# Mutating a nanobody against a Roseovarius DNA primase

The target was a DNA primase from Roseovarius, possibly a single domain of it, and the binder was a 126-residue nanobody.

Target sequence: MQRIFALALAALVLPGGALADKAADCAATTGIVADAVNERSGGNTQQGAIDVLTSDEGGIEEKYAPAVPMLVEWVYTLPEDQLNDAVAESFSEACLAHD

Starting nanobody: QVQLVESGGGPVEAGGSLRLSCAASGRTLSLYALAWFRQAPGKEREFLSVLRWARGKASIADSVKGRFTMSRDPAKITVYLQMNGLKPEDTAVYYCAATKGGYILGLREEDAYDDWGQGTQVTVSS

In silico complex, binder last:
């Protein structure tokens, strides 16, 4: 379920013309997922996480800023007992496996 | 546990430049944040910069913005602090620190960090 969800999200946010940059796109979006997990685990709200990630403090390139709300929303739907390091790792594997 | 080894410190004349290195080992860093701090004699430890390894873009403290930059080299598993326009008041022991997790604004706090290097001395002569 989460693995399929993560793959669909990665396909939706990646530019079609950036297929040659797949590894870079997957790394960047995985970093957003990892940060969303950290923000939620630290007690931030969904909107608070979006705000901080899209600020200068979040360190996200402008190209990926449009993906932030979708990825954060997905992370905030996860069961609390699944909020761990494996979320970002599973997302990365699904992203890299997607054609 | 991430092991951190700083290097590149030493004496430098005012107005000069220096690049510090912090080699990391022991674990995959994909979920880690790495930071630079410094401690001048008689002062509290001061936050300088932080980056999350997966993205590599750094946040720099206002006090050194424009003079200091932070970067990483994924191939060498190393972070750098480039210090330009050095002043005598930059004299301090410079520390590298790492933690897994942590929320973004909390990473400016020294208490957020689990692993610390031994520090490297920078001495800026007038």
């Amino acid at each position: 379920m989460q693995r399929i969800f993560a793959l669909a999200l990665a396909a939706l946010v990646l530019p079609g013309g950036a297929l040659a940059d797949k590894a870079a796109d997957c790394a960047a979006t995985t970093g957003i997922v990892a940060d969303a997990v950290n923000e939620r685990s630290g007690g931030n709200t969904q909107q608070g996480a979006i705000d901080v990630l899209t600020s200068d403090e979040g360190g996200i390139e402008e190209k990926y800023a449009p993906a932030v709300p979708m990825l954060v929303e997905w992370v905030y739907t996860l069961p609390e007992d699944q909020l761990n390091d494996a979320v970002a790792e599973s997302f990365s594997e699904a992203c890299l496996a997607h054609d | 546990q991430v092991q951190l080894v700083e290097s590149g410190g030493g004496p430098v004349e005012a107005g000069g430049s220096l690049r510090l290195s912090c080699a990391a080992s022991g674990r995959t860093l994909s979920l880690y944040a790495l930071a630079w701090f410094r401690q001048a004699p008689g002062k509290e430890r001061e936050f300088l910069s932080v980056l999350r390894w997966a993205r590599g873009k750094a946040s720099i403290a206002d006090s050194v913005k424009g003079r200091f930059t932070m970067s990483r080299d994924p191939a060498k598993i190393t972070v750098y602090l480039q210090m330009n326009g050095l002043k005598p008041e930059d004299t301090a022991v410079y520390y590298c620190a790492a933690t897994k997790g942590g929320y973004i604004l909390g990473l400016r706090e020294e208490d957020a960090y689990d692993d610390w290097g031994q520090g490297t001395q920078v001495t800026v002569s007038s």

All structures and binding outcomes here were computed, and none was measured experimentally. Numbering is sequential along each chain, not an antibody scheme.

The starting design sat against a largely helical, acidic surface. In CDR2, R52 and R55 formed salt bridges with target D35, while K57 lay against target G59. In CDR3, K100 paired with target D85, R108 paired with target E57, and Y103 rested on target E39. Nanobody I104 and L105 covered a patch around target V52.

Each variant was compared with the parent sequence, the best design up to that point.

## 1. R55D/L105E

Nanobody R55 paired with target D35, hydrogen-bonded to the G58 backbone and touched I60, while L105 lay against target V52 and E57. The variant ranked worse and had no reliable docked model. Both new carboxylates may have been repelled by nearby target acids, though their effects could not be separated.

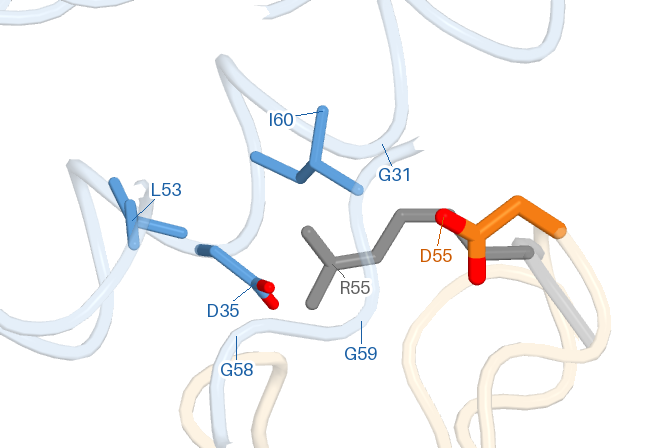
R55D laid onto the parent's pose near target D35, G58 and I60, with the old side chain gray, the new one orange and target residues blue. In every panel, a dashed line is a polar contact in that particular model; a bond that most other predictions lack is treated as absent in the text.

## 2. R52Q

R52, in CDR2, lay against target D35 and formed a salt bridge with it. Glutamine ranked worse, leaving the binding mode uncertain. It can hydrogen-bond but carries no charge, so losing the ion pair was the likely cause.

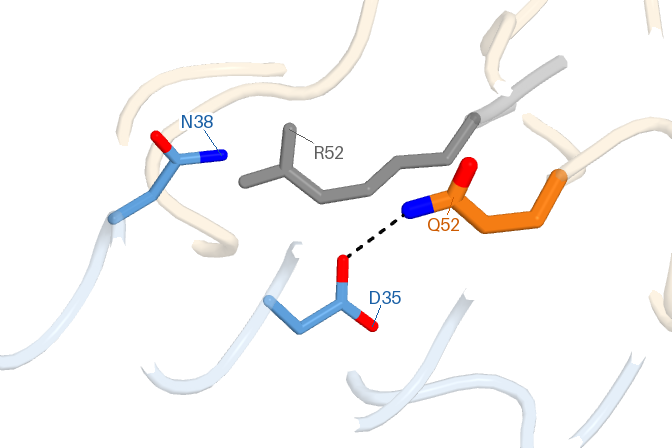
R52Q beside target D35 and N38.

## 3. G102Q

G102, in CDR3, only grazed target N38. This mutation ranked worse, and no dependable pose emerged. So faint an original contact did not explain the result.

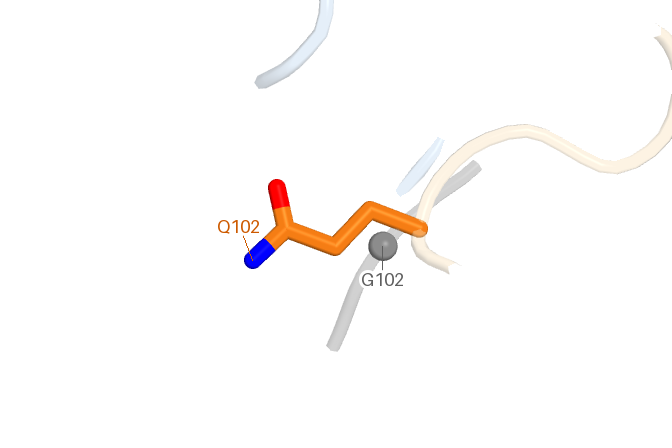
G102Q, with no target residue close enough to be drawn.

## 4. G101N

The neighboring G101 also just brushed target N38. With asparagine there, the design ranked worse and could not be placed with confidence. The contacts offered no clear reason.

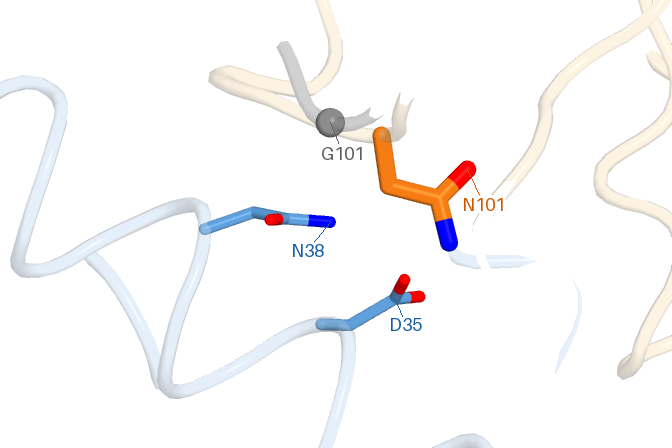
G101N laid onto the parent's pose near target D35 and N38.

## 5. R55G/I104L

This variant removed the R55 side chain from target D35, G58 and I60. It also changed I104, which contacted target D35, V52, L53 and E57 and made a backbone hydrogen bond to E39. The pair ranked worse. Without a trustworthy pose, neither mutation could be singled out.

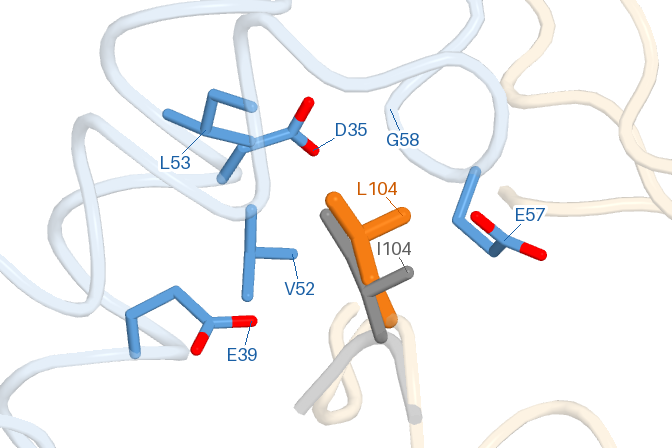
I104L among target D35, E39, V52, L53, E57 and G58.

## 6. G102L

Leucine replaced G102, at the fringe of target N38. It ranked worse, again with uncertain docking. Neither a polar nor a hydrophobic side chain had helped here in the starting loop, for reasons the contacts did not reveal.

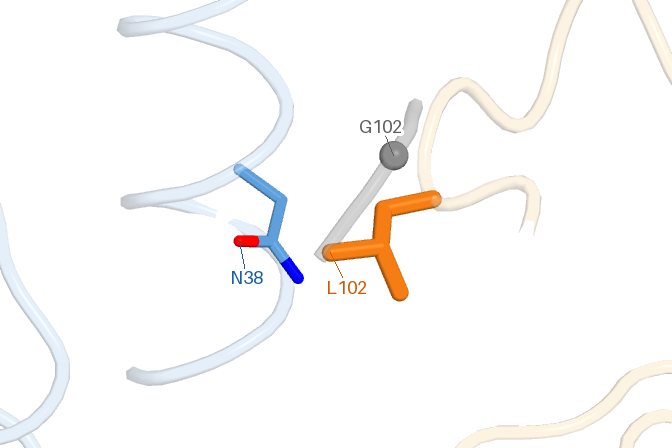
G102L near target N38.

## 7. G101N/Y103R

G101 skimmed target N38, and Y103 rested on target E39. Together, the mutations ranked far better and gave the new parent sequence.

R103 formed a salt bridge with target E39 and extended to G42 and N44. N101 lightly touched target N38 and D85, and I104 gained contact with target G58. Since G101N alone had ranked worse, Y103R made the difference, probably because a long, positive side chain suited this acidic edge. Whether it needed N101 was not tested.

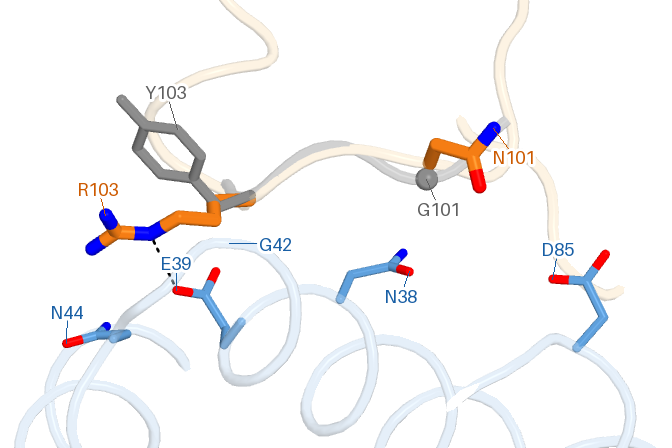
Y103R and G101N with target N38, E39, G42, N44 and D85.

## 8. G102Q/L105V

G102 still had marginal contact with target N38, and L105 covered target V52 and E57. The result ranked far worse.

Q102 remained peripheral. V105 kept target V52 and made a backbone hydrogen bond to E39, but no longer reached E57. Nanobody R52 and R55 gained hydrogen bonds to the target backbone, while R52 lost its close fit against D35 and R103 left N44. Valine may have been too short, although it was not tested alone.

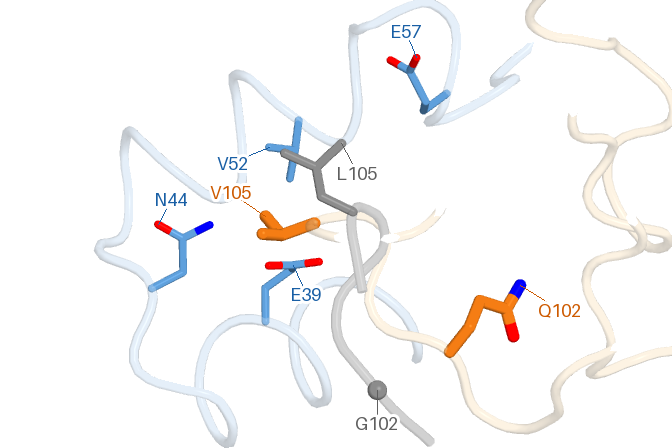
L105V and G102Q with target E39, N44, V52 and E57.

## 9. R55G

In the parent, R55 paired with target D35, hydrogen-bonded to the G58 and G59 backbones and touched I60. Glycine ranked better and was carried forward.

G55 made no lasting target contact, but nanobody K57 gained a backbone-to-backbone hydrogen bond with target G59. Removing the bulky side chain may have let CDR2 settle against that loop, with R52 still available to pair with D35.

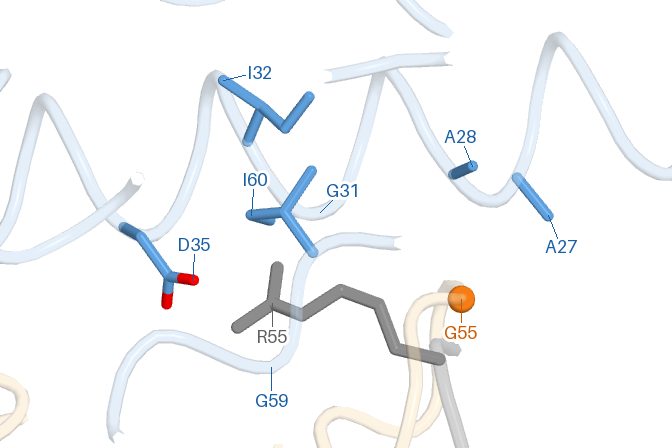
R55G near target G31, D35, G59 and I60.

## 10. L105F

L105 sat against target V52 and E57. Phenylalanine ranked worse, although it touched the same residues. Its rigid ring presumably fitted less well than leucine, and the extra bulk reached nothing new.

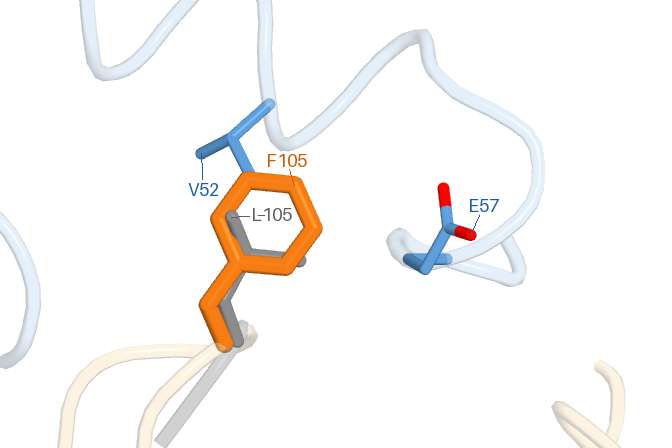
L105F against target V52 and E57.

## 11. G55V

G55 had no persistent contact with the target. Valine ranked about the same, and the parent sequence was kept.

The pose shifted, with V55 meeting target G59 and R52 hydrogen-bonding to the target G58 backbone. Backbone hydrogen bonds from K57 to target G59 and from K100 to target N38 disappeared. The gains and losses appeared to cancel.

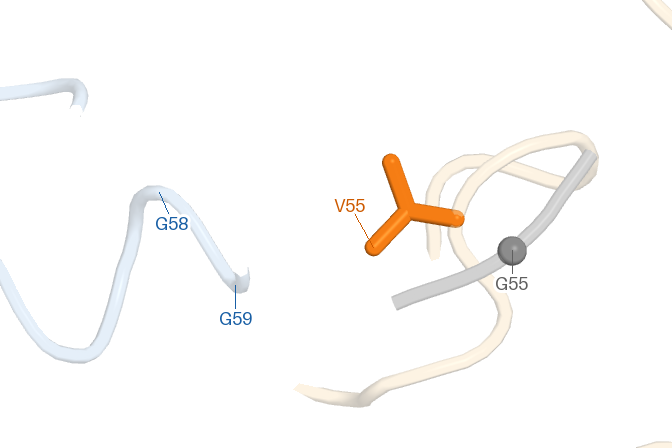
G55V near target G58 and G59, with the old binder laid onto the new pose.

## 12. I104M/L105S

I104 contacted target D35, V52, L53, E57 and G58, with its backbone bonded to E39, and L105 shared V52 and E57. This variant ranked far worse and yielded no credible pose. Swapping both branched side chains for a flexible one and a small polar one probably disrupted the hydrophobic contact.

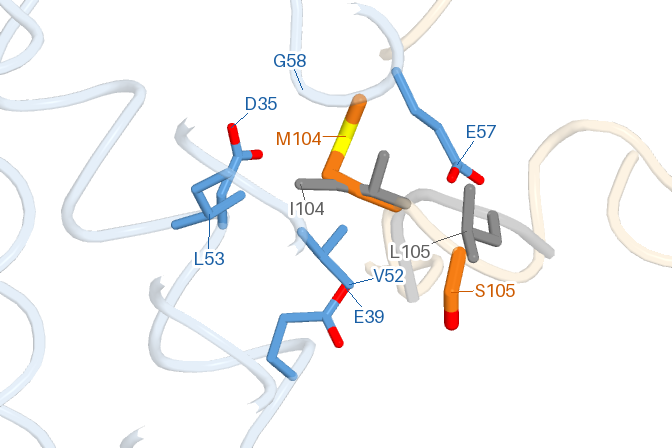
I104M and L105S by target D35, E39, V52, L53, E57 and G58.

## 13. G102Q

G102, still grazing target N38, was changed to glutamine in a parent carrying G55, N101 and R103. The variant ranked better and became the parent sequence.

Q102 itself hardly touched the target. However, N101 gained a hydrogen bond to target D85, while K100 lost its backbone bond to target N38, suggesting an indirect effect on loop shape. The same mutation had ranked worse in variant 3, so its value depended on the surrounding sequence.

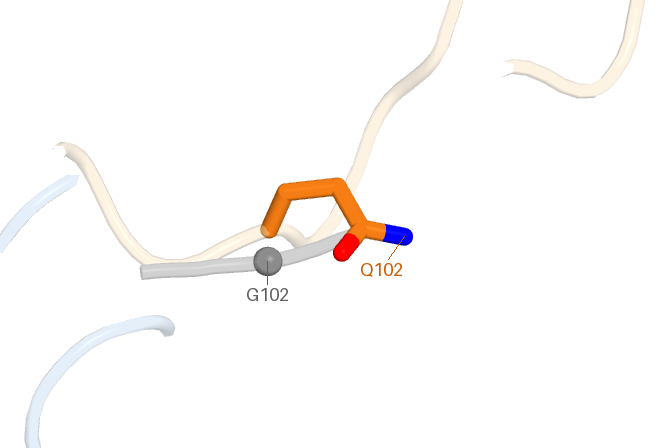
G102Q, shown without target residues because none is near enough.

## 14. L31F/G56R

L31, in CDR1, lay against target D85, and G56, in CDR2, brushed target G59. The combination ranked worse.

F31 contacted target T30, A34, A88 and E89 instead. R56 paired with target D35, hydrogen-bonded to the G31 and G58 backbones, and touched G59 and I60. These new contacts did not explain the drop, though R56 had taken a role much like that of R55, whose removal had helped.

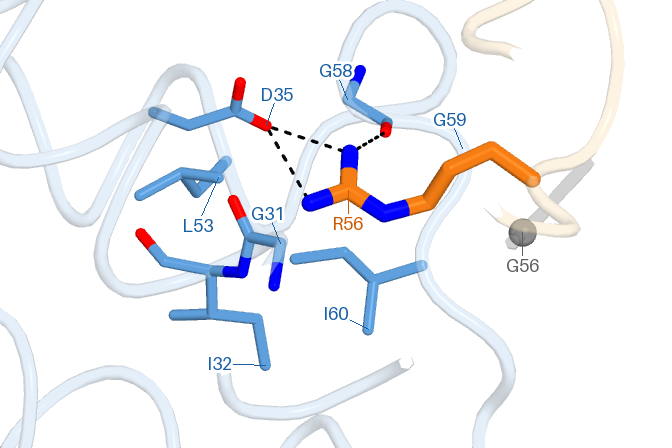
G56R among target G31, D35, G58, G59 and I60.

## 15. G56E/R108F

G56 was marginally in touch with target G59, as R108 now was with target E57. The variant ranked better, and both mutations were retained.

Neither new residue held a target contact. In CDR1, T28 gained contact with target E89, and L31 with target A34 and V37. Hydrogen bonds from K57, N101 and R103 to target G59, D85 and G42, respectively, were lost. The benefit may have come from closer seating of CDR1, but could not be assigned to either mutation.

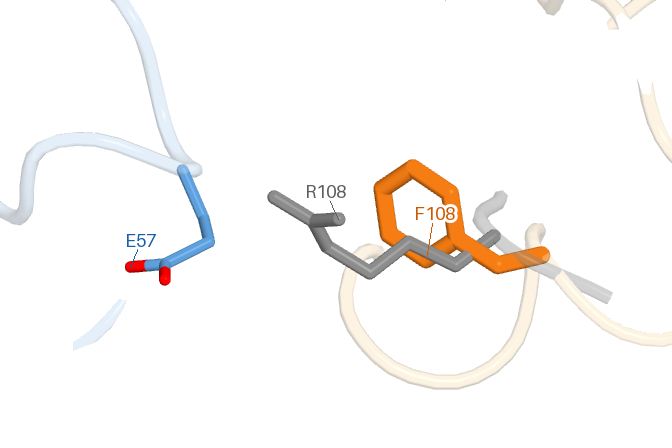
R108F near target E57.

## 16. R27S/T28K

In CDR1, R27 made no regular target contact, while T28 lay against target E89 and hydrogen-bonded to it. These mutations ranked worse.

S27 stayed off the target, K28 formed a salt bridge with E89, and K57 gained contact with target I60. An exposed ion pair may have been a poor exchange for threonine's close fit, though R27S could also have contributed.

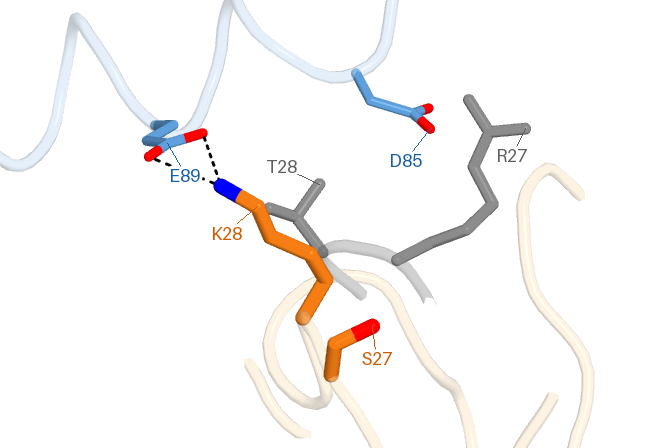
T28K and R27S with target D85 and E89.

## 17. S30A/I104L

S30 skimmed target A34, D85, A88 and E89. I104 contacted target D35, V52, L53 and E57, with its backbone bonded to E39. The ranking was essentially unchanged, and the parent sequence stayed.

A30 remained peripheral. L104 kept the backbone bond and its contacts with V52 and E57, but lost D35 and L53, suggesting that the retained contacts mattered more.

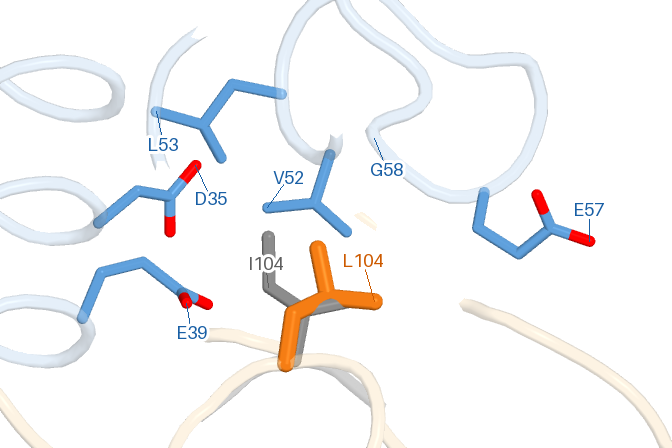
I104L by target D35, E39, V52, L53, E57 and G58.

## 18. R27K/R103K

R27 had no stable target contact, whereas R103 lay along target E39, G42 and N44 and formed a salt bridge with E39. The lysine pair ranked better and was adopted as the parent sequence.

K27 also stayed clear of the target. K103 covered the same residues without the salt bridge, and I104 lost contact with target L53. The contacts did not account for the gain, but suggested that a direct ion pair at 103 was dispensable.

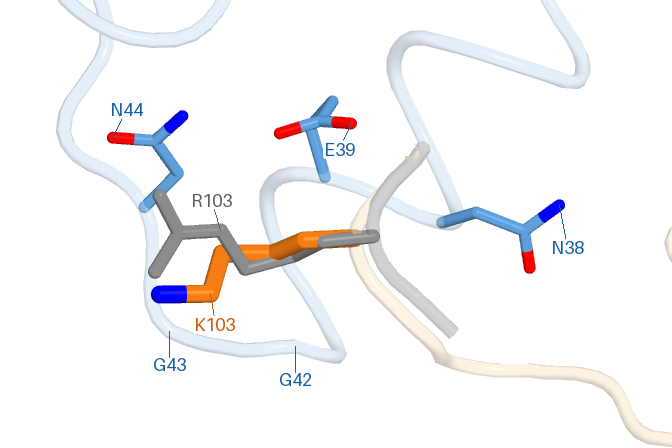
R103K beside target N38, E39, G42, G43 and N44.

## 19. G55R/L105R

G55 just touched target G31, and L105 rested on target V52 and E57. With both arginines, the design ranked far worse.

R55 paired with target D35 and R105 with target E57, but the pose shifted. Nanobody E56 came close to the like-charged target E61, T28 lost target E89, and L31 lost target A34. The salt bridges and smaller gains at N101 and I104 apparently could not offset that repulsion and the loosening of CDR1.

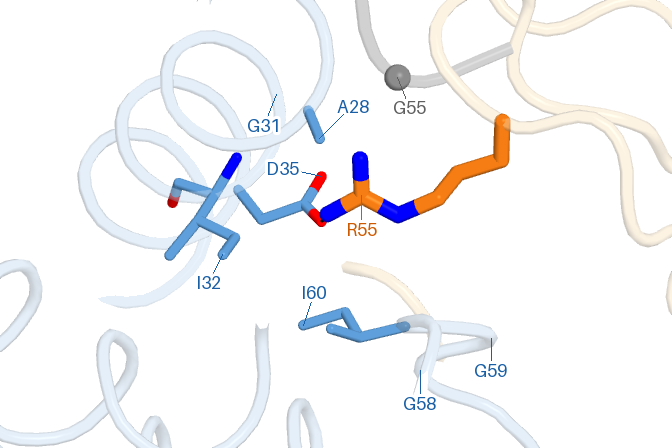
G55R near target G31, D35, G58, G59 and I60.

## The final design and what the target favors

Variant 18 was the best design overall, carrying R27K/R55G/G56E/G101N/G102Q/Y103K/R108F. It ranked far better than the start and had a confidently predicted interface.

Final nanobody: QVQLVESGGGPVEAGGSLRLSCAASGKTLSLYALAWFRQAPGKEREFLSVLRWAGEKASIADSVKGRFTMSRDPAKITVYLQMNGLKPEDTAVYYCAATKNQKILGLFEEDAYDDWGQGTQVTVSS

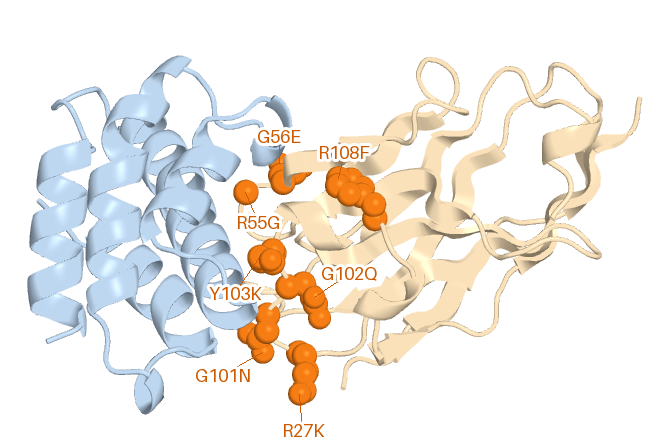
The final complex, with the target pale blue, the nanobody pale orange and side chains that differ from the start as orange spheres.

The predictions favor branched hydrophobic residues at nanobody 104 and 105, covering target V52 and E57, with the 104 backbone bonded to E39. Isoleucine or leucine served at 104, while every variant that replaced L105 ranked worse. Position 103 favors a long, basic side chain along target E39, G42 and N44. In that setting, N101 met target N38 and S41, and Q102 seemed to help indirectly.

In CDR2, the models favor R52 paired with target D35, a small residue at 55, and K57 against target G59. Elsewhere, K100 paired with target D85, though it was never varied. The predictions also favor keeping T28 on target E89 and L31 against target A34, V37, N84 and D85, although both were changed only in double mutants.

They argue against neutralizing R52, changing the size or polarity of L105, or adding basic residues simply because the target is acidic. Variants with new salt bridges from 28, 55, 56 or 105 all ranked worse, so added charge appears useful only where it preserves the fit of the loops.